User: The target is a carrier domain-containing protein from Actinomycetes.

Target sequence: MSETDNRMASETLLAWVVDECKQLGLRVTGGDDDFFEAGGTSLTAVKLIERAEREFGDDSLPADELFTDSRITDIVASIQRNTKPADAVTD

Starting antibody Fv, numbered sequentially along each chain: VH: QVQLVQSGAEVKKPGSSVKVSCKASGYTFTSYRDSWVRQAPGQGLEYLGYILSADGYTNYNDKFKGRVTITADKSTSTAYMELSSLRSEDTAVYYCARRLQRASGEFDYVWGQGTMVTVSS VL: DVVMTQSPLSLPVTLGQPASISCRSSQSLLLILYLGTLYWFQQRPGQSPRRLIYKVSNRYSGVPDRFSGSGSGTDFTLKISRVEAEDVGVYYCMQDFLVPHTFGQGTKLEIK

The two are predicted to dock like this:
């Protein structure tokens, strides 16, 4: 499945982020939780970014965005806005 | 060939505002990161902030918090930076720079020609 | 803020000889090579900056192969294997790993 752009429905992506955070040992239950308040560190943030890039492509979760706006819903929004290549095809 | 074309030089009085535009020429991109960077005469580069045109997400350097506003018009591939409450130390060349991703997946990073803003009484 | 410190600030080089420019961050930017958040830009006299290197070591399209980047952690290097007259200008490193994005002070490369 190579078409990643229009598959990023917010609910599906939220579930993915929550699951990845749980795998990293965080106490995340939903979108209003904060990554760092839930136990995230710089190291786990880097690991989440690495996982997002593997799943959604290079630069899909920029570090500066994650460290600035770290609620789970903000992380979802960051991934979604950085994985819309449909606008890039007008090149 | 993509070029970023910025609005022309401006002379401003202290306390006023300036709004600089940055438009892609040669092709239209609707999704881009537009960053604003300034260079005072004889000095280095200083970051002001950026906008992600896809959803309007902005980040500003706290040094300029409250004075910088960055906006984008996706339909025209144009971004704008407004700096308010100008001081003489805001005299600089203001650059836009865009990090683009092409349909091929290749990244590019393009700088505008710069806009001289002179703040003097 | 992450302070990026370049060394040297002035770099006179004999034409055809190698040049090396150091950039050091004030904080360890964990896995910065992996995240690709370290850039190099060139600003020729009287011109706007232009892209050279992204993700520490990757040249942008059209950048001559005499330019190379390396480094990790807090220490990064731009090398020019054989300096040409067109290489005169100021070189900046930049990080976009943490906000605000920050530049080094610049290294002015001159032919002596």
């Amino acid at each position: 499945m190579s078409e990643t752009d229009n598959r990023m429905a917010s609910e599906t992506l939220l579930a993915w982020v929550v699951d990845e955070c749980k795998q990293l040992g965080l106490r995340v239950t939903g979108g209003d939780d904060d990554f760092f308040e839930a136990g995230g560190t710089s190291l786990t943030a880097v690991k989440l970014i690495e996982r997002a890039e593997r799943e959604f492509g290079d630069d899909s979760l920029p570090a500066d965005e994650l460290f600035t706006d770290s609620r789970i819903t903000d992380i979802v929004a960051s991934i979604q806005r950085n994985t819309k290549p449909a606008d890039a095809v007008t090149d | 060939q993509v070029q970023l074309v910025q609005s022309g030089a401006e002379v401003k009085k202290p306390g006023s505002s300036v709004k600089v535009s940055c438009k892609a020429s040669g092709y239209t991109f609707t999704s881009y990161r537009d960053s604003w960077v300034r260079q005072a005469p004889g000095q280095g580069l200083e970051y002001l902030g950026y906008i992600l045109s896809a959803d309007g997400y902005t980040n500003y350097n706290d040094k300029f918090k409250g004075r910088v506003t960055i906006t984008a018009d996706k339909s025209t591939s144009t971004a704008y930076m407004e700096l308010s409450s100008l001081r003489s130390e805001d005299t600089a060349v203001y650059y836009c720079a865009r990090r683009l991703q092409r349909a091929s997946g290749e990244f590019d990073y393009v700088w505008g020609q710069g806009t001289m803003v002179t703040v003097s009484s | 803020d992450v302070v990026m410190t370049q060394s040297p600030l002035s770099l006179p080089v004999t034409l055809g000889q190698p040049a090396s420019i150091s950039c050091r961050s004030s904080q360890s930017l964990l896995l910065i090579l992996y995240l690709g958040t370290l850039y190099w830009f060139q600003q020729r006299p009287g011109q706007s900056p232009r892209r050279l290197i992204y993700k520490v070591s990757n040249r942008y399209s059209g950048v001559p192969d005499r330019f190379s980047g390396s480094g990790s952690g807090t220490d990064f290097t731009l090398k020019i294997s054989r300096v040409e007259a067109e290489d005169v200008g100021v070189y900046y490193c930049m990080q976009d790993f943490l906000v605000p994005h920050t530049f080094g002070q610049g290294t002015k490369l001159e032919i002596k």

Reply: All structures and outcomes here are computed predictions, untested by experiment.

User: Trial 1 is heavy Y27R + D55Y + Y57E + N59T. What happens?

Reply: Heavy D55 forms a salt bridge with target R81, while heavy Y57 contacts target E65, D69 and R81. Heavy Y27 and N59 only graze the target. Predicted affinity decreases, and no reliable pose emerges. Losing the contacts around R81 may be responsible, but no mutation is isolated.

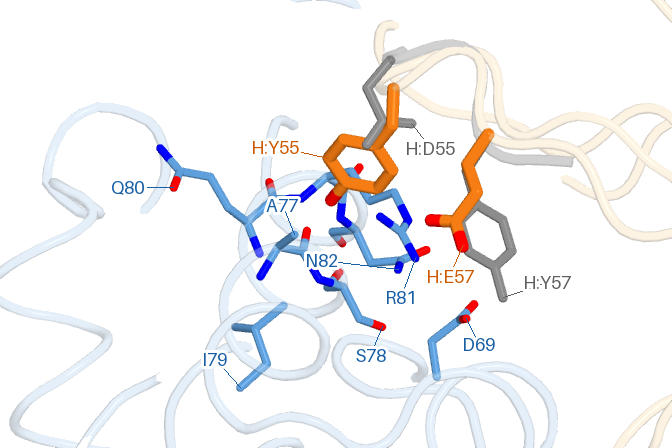
Heavy Y57E + D55Y overlaid on the incumbent's pose near target D69 and R81, with old side chains gray, new ones orange and target residues blue. Dashes in these pictures mark polar contacts in a single prediction; some don't hold up in repeat predictions, and the text doesn't count them.

User: And heavy T30V + Y57L?

Reply: Heavy T30 and Y57 hydrogen-bond to target D87 and D69, respectively. The pair decreases predicted affinity and leaves the pose uncertain, perhaps because neither new side chain can form hydrogen bonds.

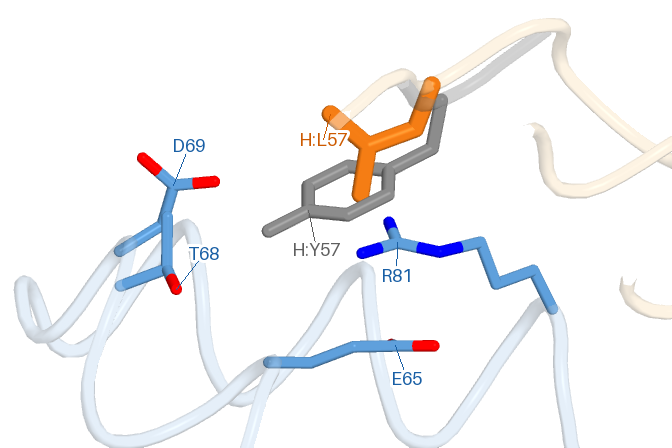
Heavy Y57L near target E65, D69 and R81.

User: What about heavy D55T alone?

Reply: Heavy D55 lies against target R81 and pairs with its charge. Predicted affinity decreases. There is no dependable pose, but neutral threonine cannot keep a salt bridge, suggesting that the charge matters.

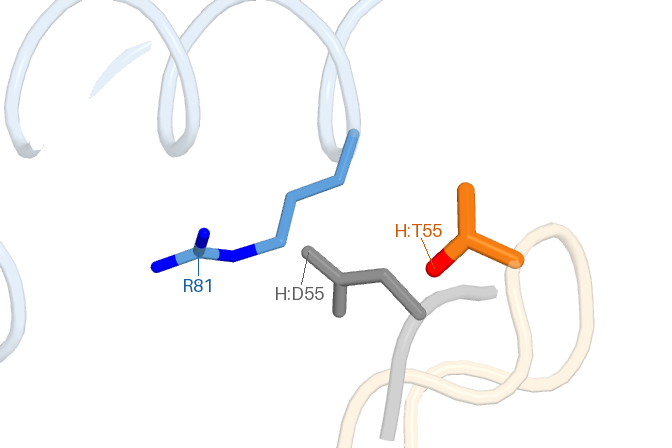
Heavy D55T beside target R81.

User: And heavy Y57N?

Reply: The tyrosine rests on target E65, D69 and R81, hydrogen-bonding to D69. Replacing it decreases predicted affinity, with the pose unresolved. Asparagine is polar but probably too small to supply the ring's packing and reach.

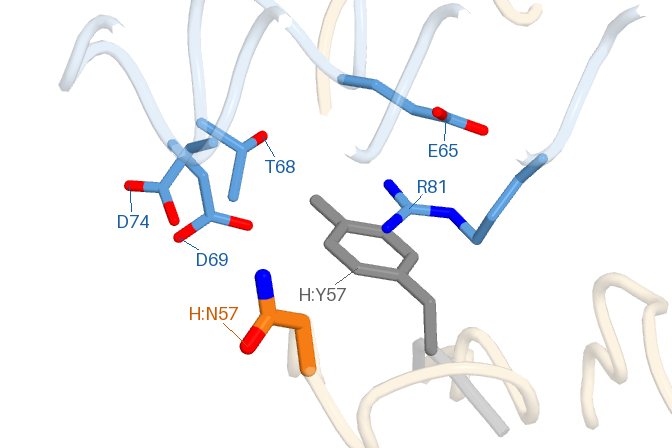
Heavy Y57N among target E65, D69 and R81.

User: What does light L31V do?

Reply: Light L31 only brushes target V46. Predicted affinity decreases and no clear pose forms, which so faint a contact does not explain.

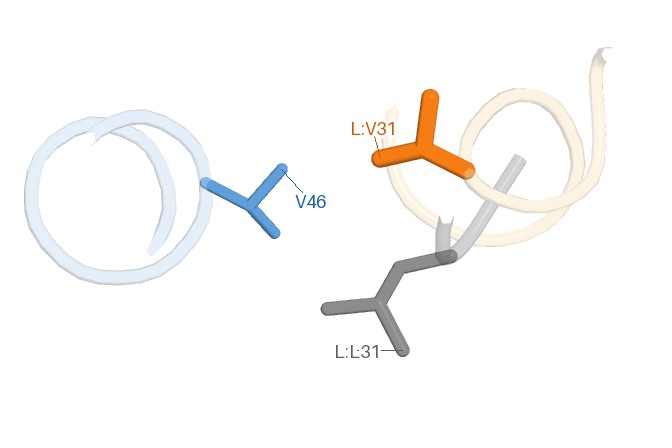
Light L31V next to target V46.

User: Trial 6 is heavy F29L + light F97L. How does it fare?

Reply: Heavy F29 grazes target T90. Light F97 sits against target A63 and F67 and shares a backbone hydrogen bond with target D64. Predicted affinity increases greatly, making this the incumbent, the design that mutations now build on.

Heavy L29 meets target D87, and light L97 keeps the backbone bond without the ring's packing. Heavy Y50 stops packing against target D64, and light K55 loses its salt bridge to target D58. Smaller side chains may let the loops settle better, though neither mutation can be credited alone.

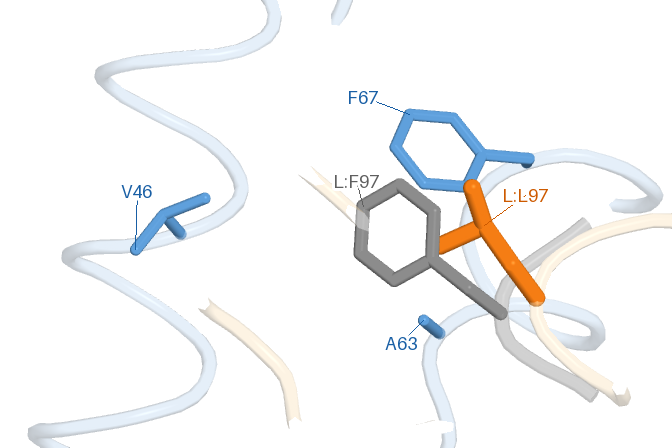
Light F97L with target V46, A63 and F67.

User: What about heavy A54N?

Reply: The alanine leans on target R81. Predicted affinity increases, and the mutation joins the incumbent. Asparagine keeps that packing and adds a hydrogen bond to the R81 backbone. A methyl group cannot make this bond, so it is the likely source of the gain.

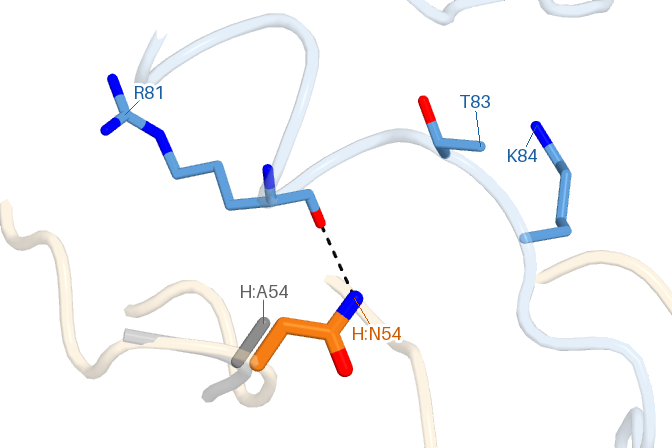
Heavy A54N beside target R81, T83 and K84.

User: And light Y34R?

Reply: In the incumbent, light Y34 has no lasting contact with the target. Predicted affinity decreases sharply. Arginine finds no stable partner either, so the contacts leave this unexplained.

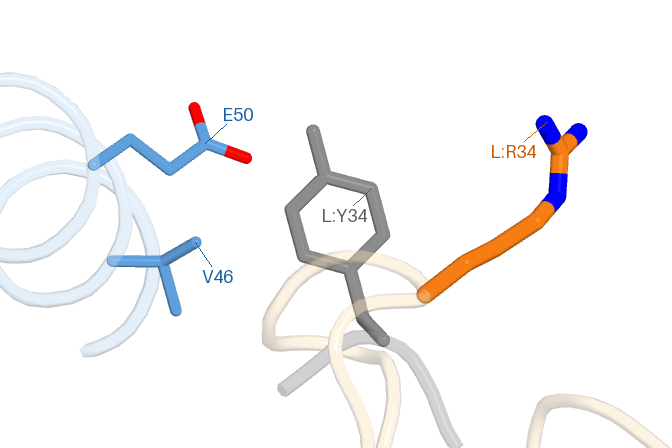
Light Y34R near target V46 and E50.

User: How about heavy Q101D + heavy S104R + light D96H + light H101E?

Reply: Heavy Q101 rests against target K84, and heavy S104 has no consistent partner. Light D96 skims target D64, to which light H101 hydrogen-bonds. A large decrease in predicted affinity follows, without a trustworthy pose. Repulsion between light E101 and target D64 is one possible cause.

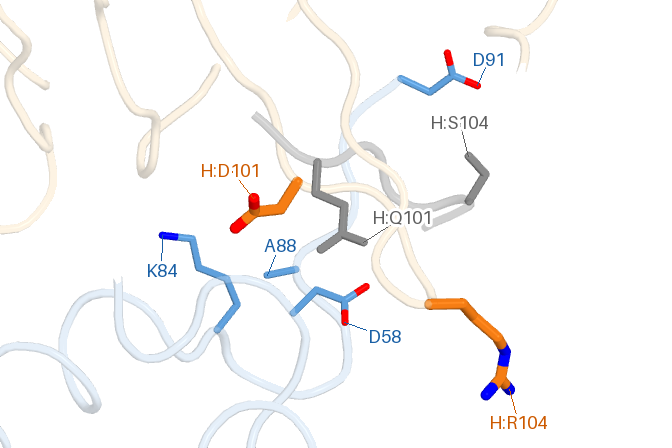
Heavy Q101D + S104R with target D58, K84, A88 and D91.

User: What comes of heavy L29I + F107R?

Reply: Heavy L29 now grazes target V89, and heavy F107 lies against target D58 and D59. Predicted affinity is essentially unchanged, so the incumbent stays. Heavy I29 contacts target D87, and heavy R107 forms salt bridges with target E53, D58 and D59. Heavy R33 and R99 also gain salt bridges, while light K55 loses one. The cost of stripping water from these charges may offset their attraction.

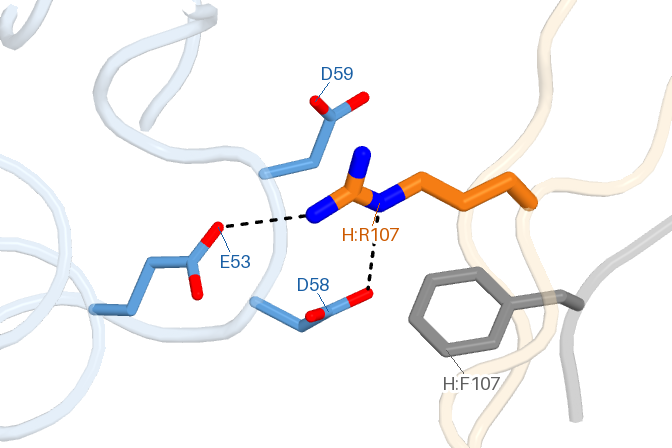
Heavy F107R near target E53, D58 and D59, with the old binder overlaid on the new pose.

User: And heavy Y27K + heavy L52K + light L35F + light H101E?

Reply: Heavy Y27 touches target T90, and heavy L52 target R81. Light L35 nestles against target V46 and I49, and light H101 hydrogen-bonds to target D64. Predicted affinity decreases steeply, with no settled pose. Like charges facing R81 or D64 could contribute, as could crowding near I49.

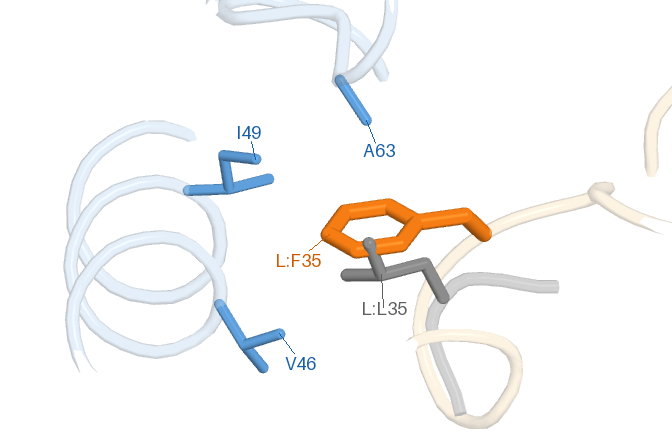
Light L35F with target V46, I49 and A63.

User: Trial 12 is heavy Q101L + light L97F. What changes?

Reply: Heavy Q101 contacts target K84, and light L97 holds the backbone bond to target D64. Together the mutations greatly decrease predicted affinity. Heavy L101 only skims target A86 and D87. Light F97 keeps the bond and regains target A63 and F67, while light L31 meets target V46. This fits a preference for leucine at light 97, but losing the K84 contact could also explain it.

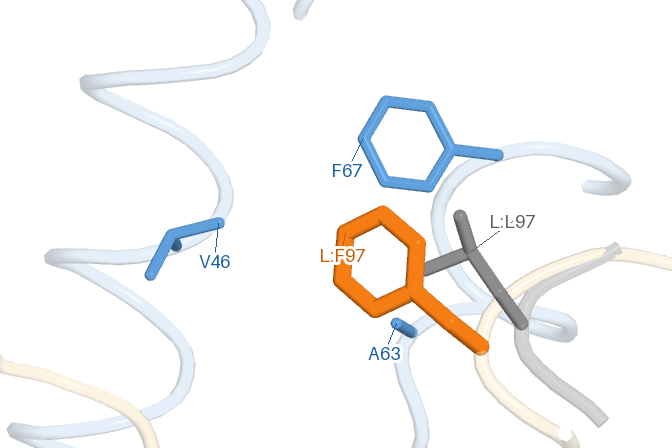
Light L97F beside target V46, A63 and F67.

User: What about heavy S31R + heavy F107P + light Y34R + light L97F?

Reply: Heavy S31 brushes target P85, and heavy F107 rests on target D58 and D59. Light Y34 lacks a regular partner, while light L97 bonds to the backbone of target D64. Predicted affinity decreases strongly, and the pose is undetermined. Light Y34R is already costly alone on this incumbent, and proline may distort the heavy CDR3 loop.

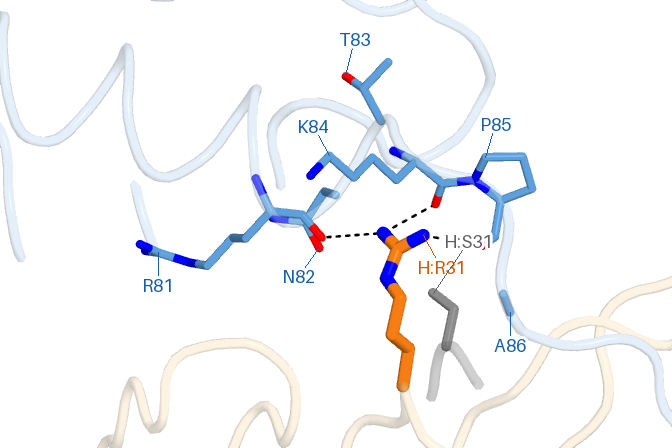
Heavy S31R alongside target R81 through A86.

User: And light L35F by itself?

Reply: The leucine fits against target V46 and I49, on one face of a helix. Predicted affinity decreases sharply, leaving no credible pose. Phenylalanine is also hydrophobic, so the likely problem is shape: its rigid ring may not fit this patch.

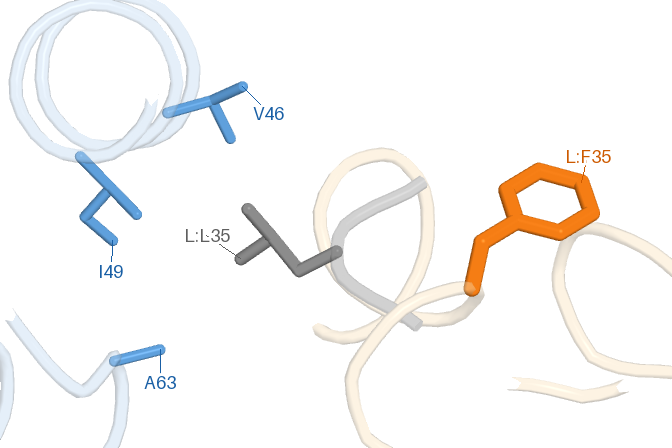
Light L35F overlaid on the incumbent's pose near target V46, I49 and A63.

User: How does heavy N59T + heavy R99Y + light L31A + light Y34F do?

Reply: Heavy N59 grazes target T68, and light L31 now sits against target F67. Heavy R99 and light Y34 make no persistent target contact. The result is a large decrease in predicted affinity, with no reliable pose. Shortening light L31 may hurt, as it does with valine, but the effects cannot be separated.

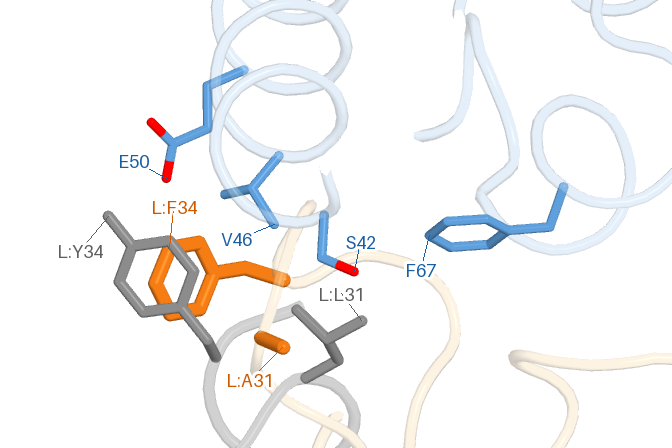
Light Y34F + L31A overlaid on the incumbent's pose near target S42, V46, E50 and F67.

User: And heavy Y27N + T30N?

Reply: Heavy Y27 lies against target T90, while heavy T30 just reaches target D87. Predicted affinity decreases greatly, and the pose is unclear. The lost ring may support either the contact or the shape of heavy CDR1.

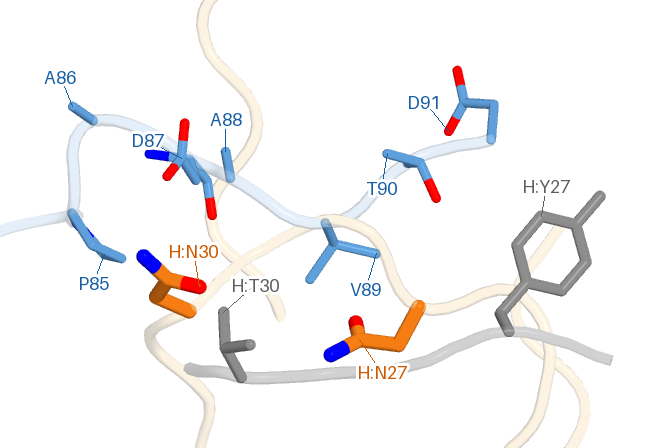
Heavy T30N + Y27N overlaid on the incumbent's pose along target P85 through D91.

User: What about heavy T30Q + heavy L52S + heavy F107K + light Y34R?

Reply: Heavy T30 skims target D87, heavy L52 contacts target R81, and heavy F107 covers target D58 and D59. Light Y34 has no stable partner. Predicted affinity increases, and all four mutations enter the incumbent.

The pose shifts. Heavy K107 forms a salt bridge with target D59, and light R34 pairs with target E50 while resting on target V46. Heavy Q30 and S52 touch the target only faintly. Heavy R33 gains salt bridges to target D64 and E65, heavy Y50 moves its hydrogen bond from D64 to E65, and light K55 loses its bridge to D59. Better charge matching plausibly helps, though no mutation is isolated. Since light Y34R is harmful alone, its effect seems to depend on the accompanying changes.

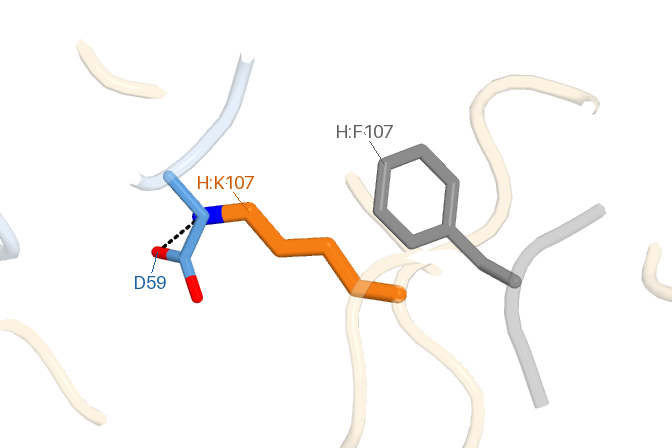
Heavy F107K beside target D59, with the old binder overlaid on the new pose.

User: And heavy Q101K + G105N?

Reply: Heavy Q101 now lies against target D58 and D59, and heavy G105 grazes D58. Predicted affinity holds about level, so the incumbent remains. Heavy K101 hydrogen-bonds to the backbone of target D58, and heavy N105 packs against that residue. Heavy Y57 gains packing with target D69, but heavy Y50 loses its bond to target E65, so the changes may cancel.

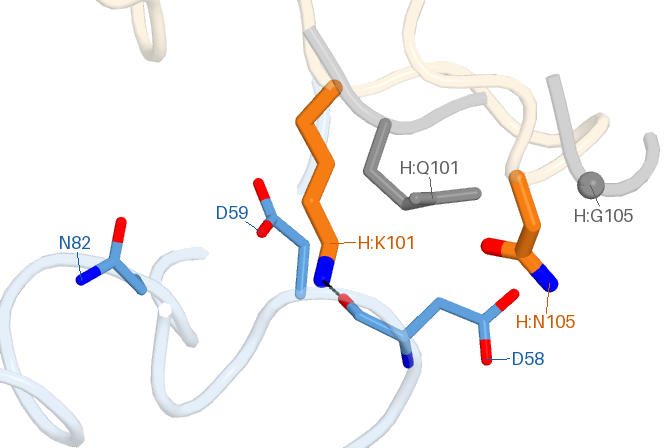
Heavy Q101K + G105N near target D58, D59 and N82.

User: Which design is best overall, and what does this target want?

Reply: The trial 17 design is best, with predicted affinity greatly increased over the start. It carries heavy F29L + T30Q + L52S + A54N + F107K and light Y34R + F97L.

Its sequence: VH: QVQLVQSGAEVKKPGSSVKVSCKASGYTLQSYRDSWVRQAPGQGLEYLGYISSNDGYTNYNDKFKGRVTITADKSTSTAYMELSSLRSEDTAVYYCARRLQRASGEKDYVWGQGTMVTVSS VL: DVVMTQSPLSLPVTLGQPASISCRSSQSLLLILRLGTLYWFQQRPGQSPRRLIYKVSNRYSGVPDRFSGSGSGTDFTLKISRVEAEDVGVYYCMQDLLVPHTFGQGTKLEIK

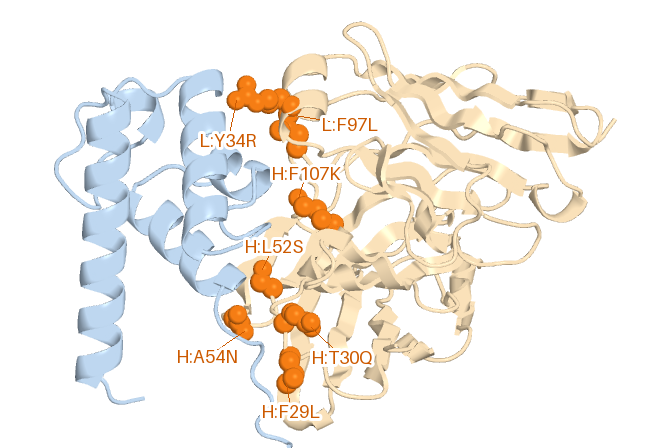
The final complex, with the target pale blue, the binder pale orange and side chains that differ from the start as orange spheres.

The predictions favor three heavy-chain residues around target R81, each supported by a single mutation: an amide at 54 to bond to the backbone, an acid at 55 for the salt bridge, and tyrosine at 57, which also reaches target E65 and D69.

On the light chain, they favor leucine at 31 and at 35, the latter against target V46 and I49. Light L97 and L98 meet target F67, while light H101 and the backbone of light L97 hydrogen-bond to target D64, though their individual contributions are untested.

The best model also matches target acids with positive side chains: heavy R33 with target D64 and E65, heavy R99 and K107 with target D59, and light R34 with target E50. Extra salt bridges do not guarantee higher predicted affinity, and light R34 is favored only in combination. The predictions argue against removing the charge at heavy 55, shrinking heavy Y57 or light L31, placing phenylalanine at light 35 and, less certainly, setting an acid opposite target D64.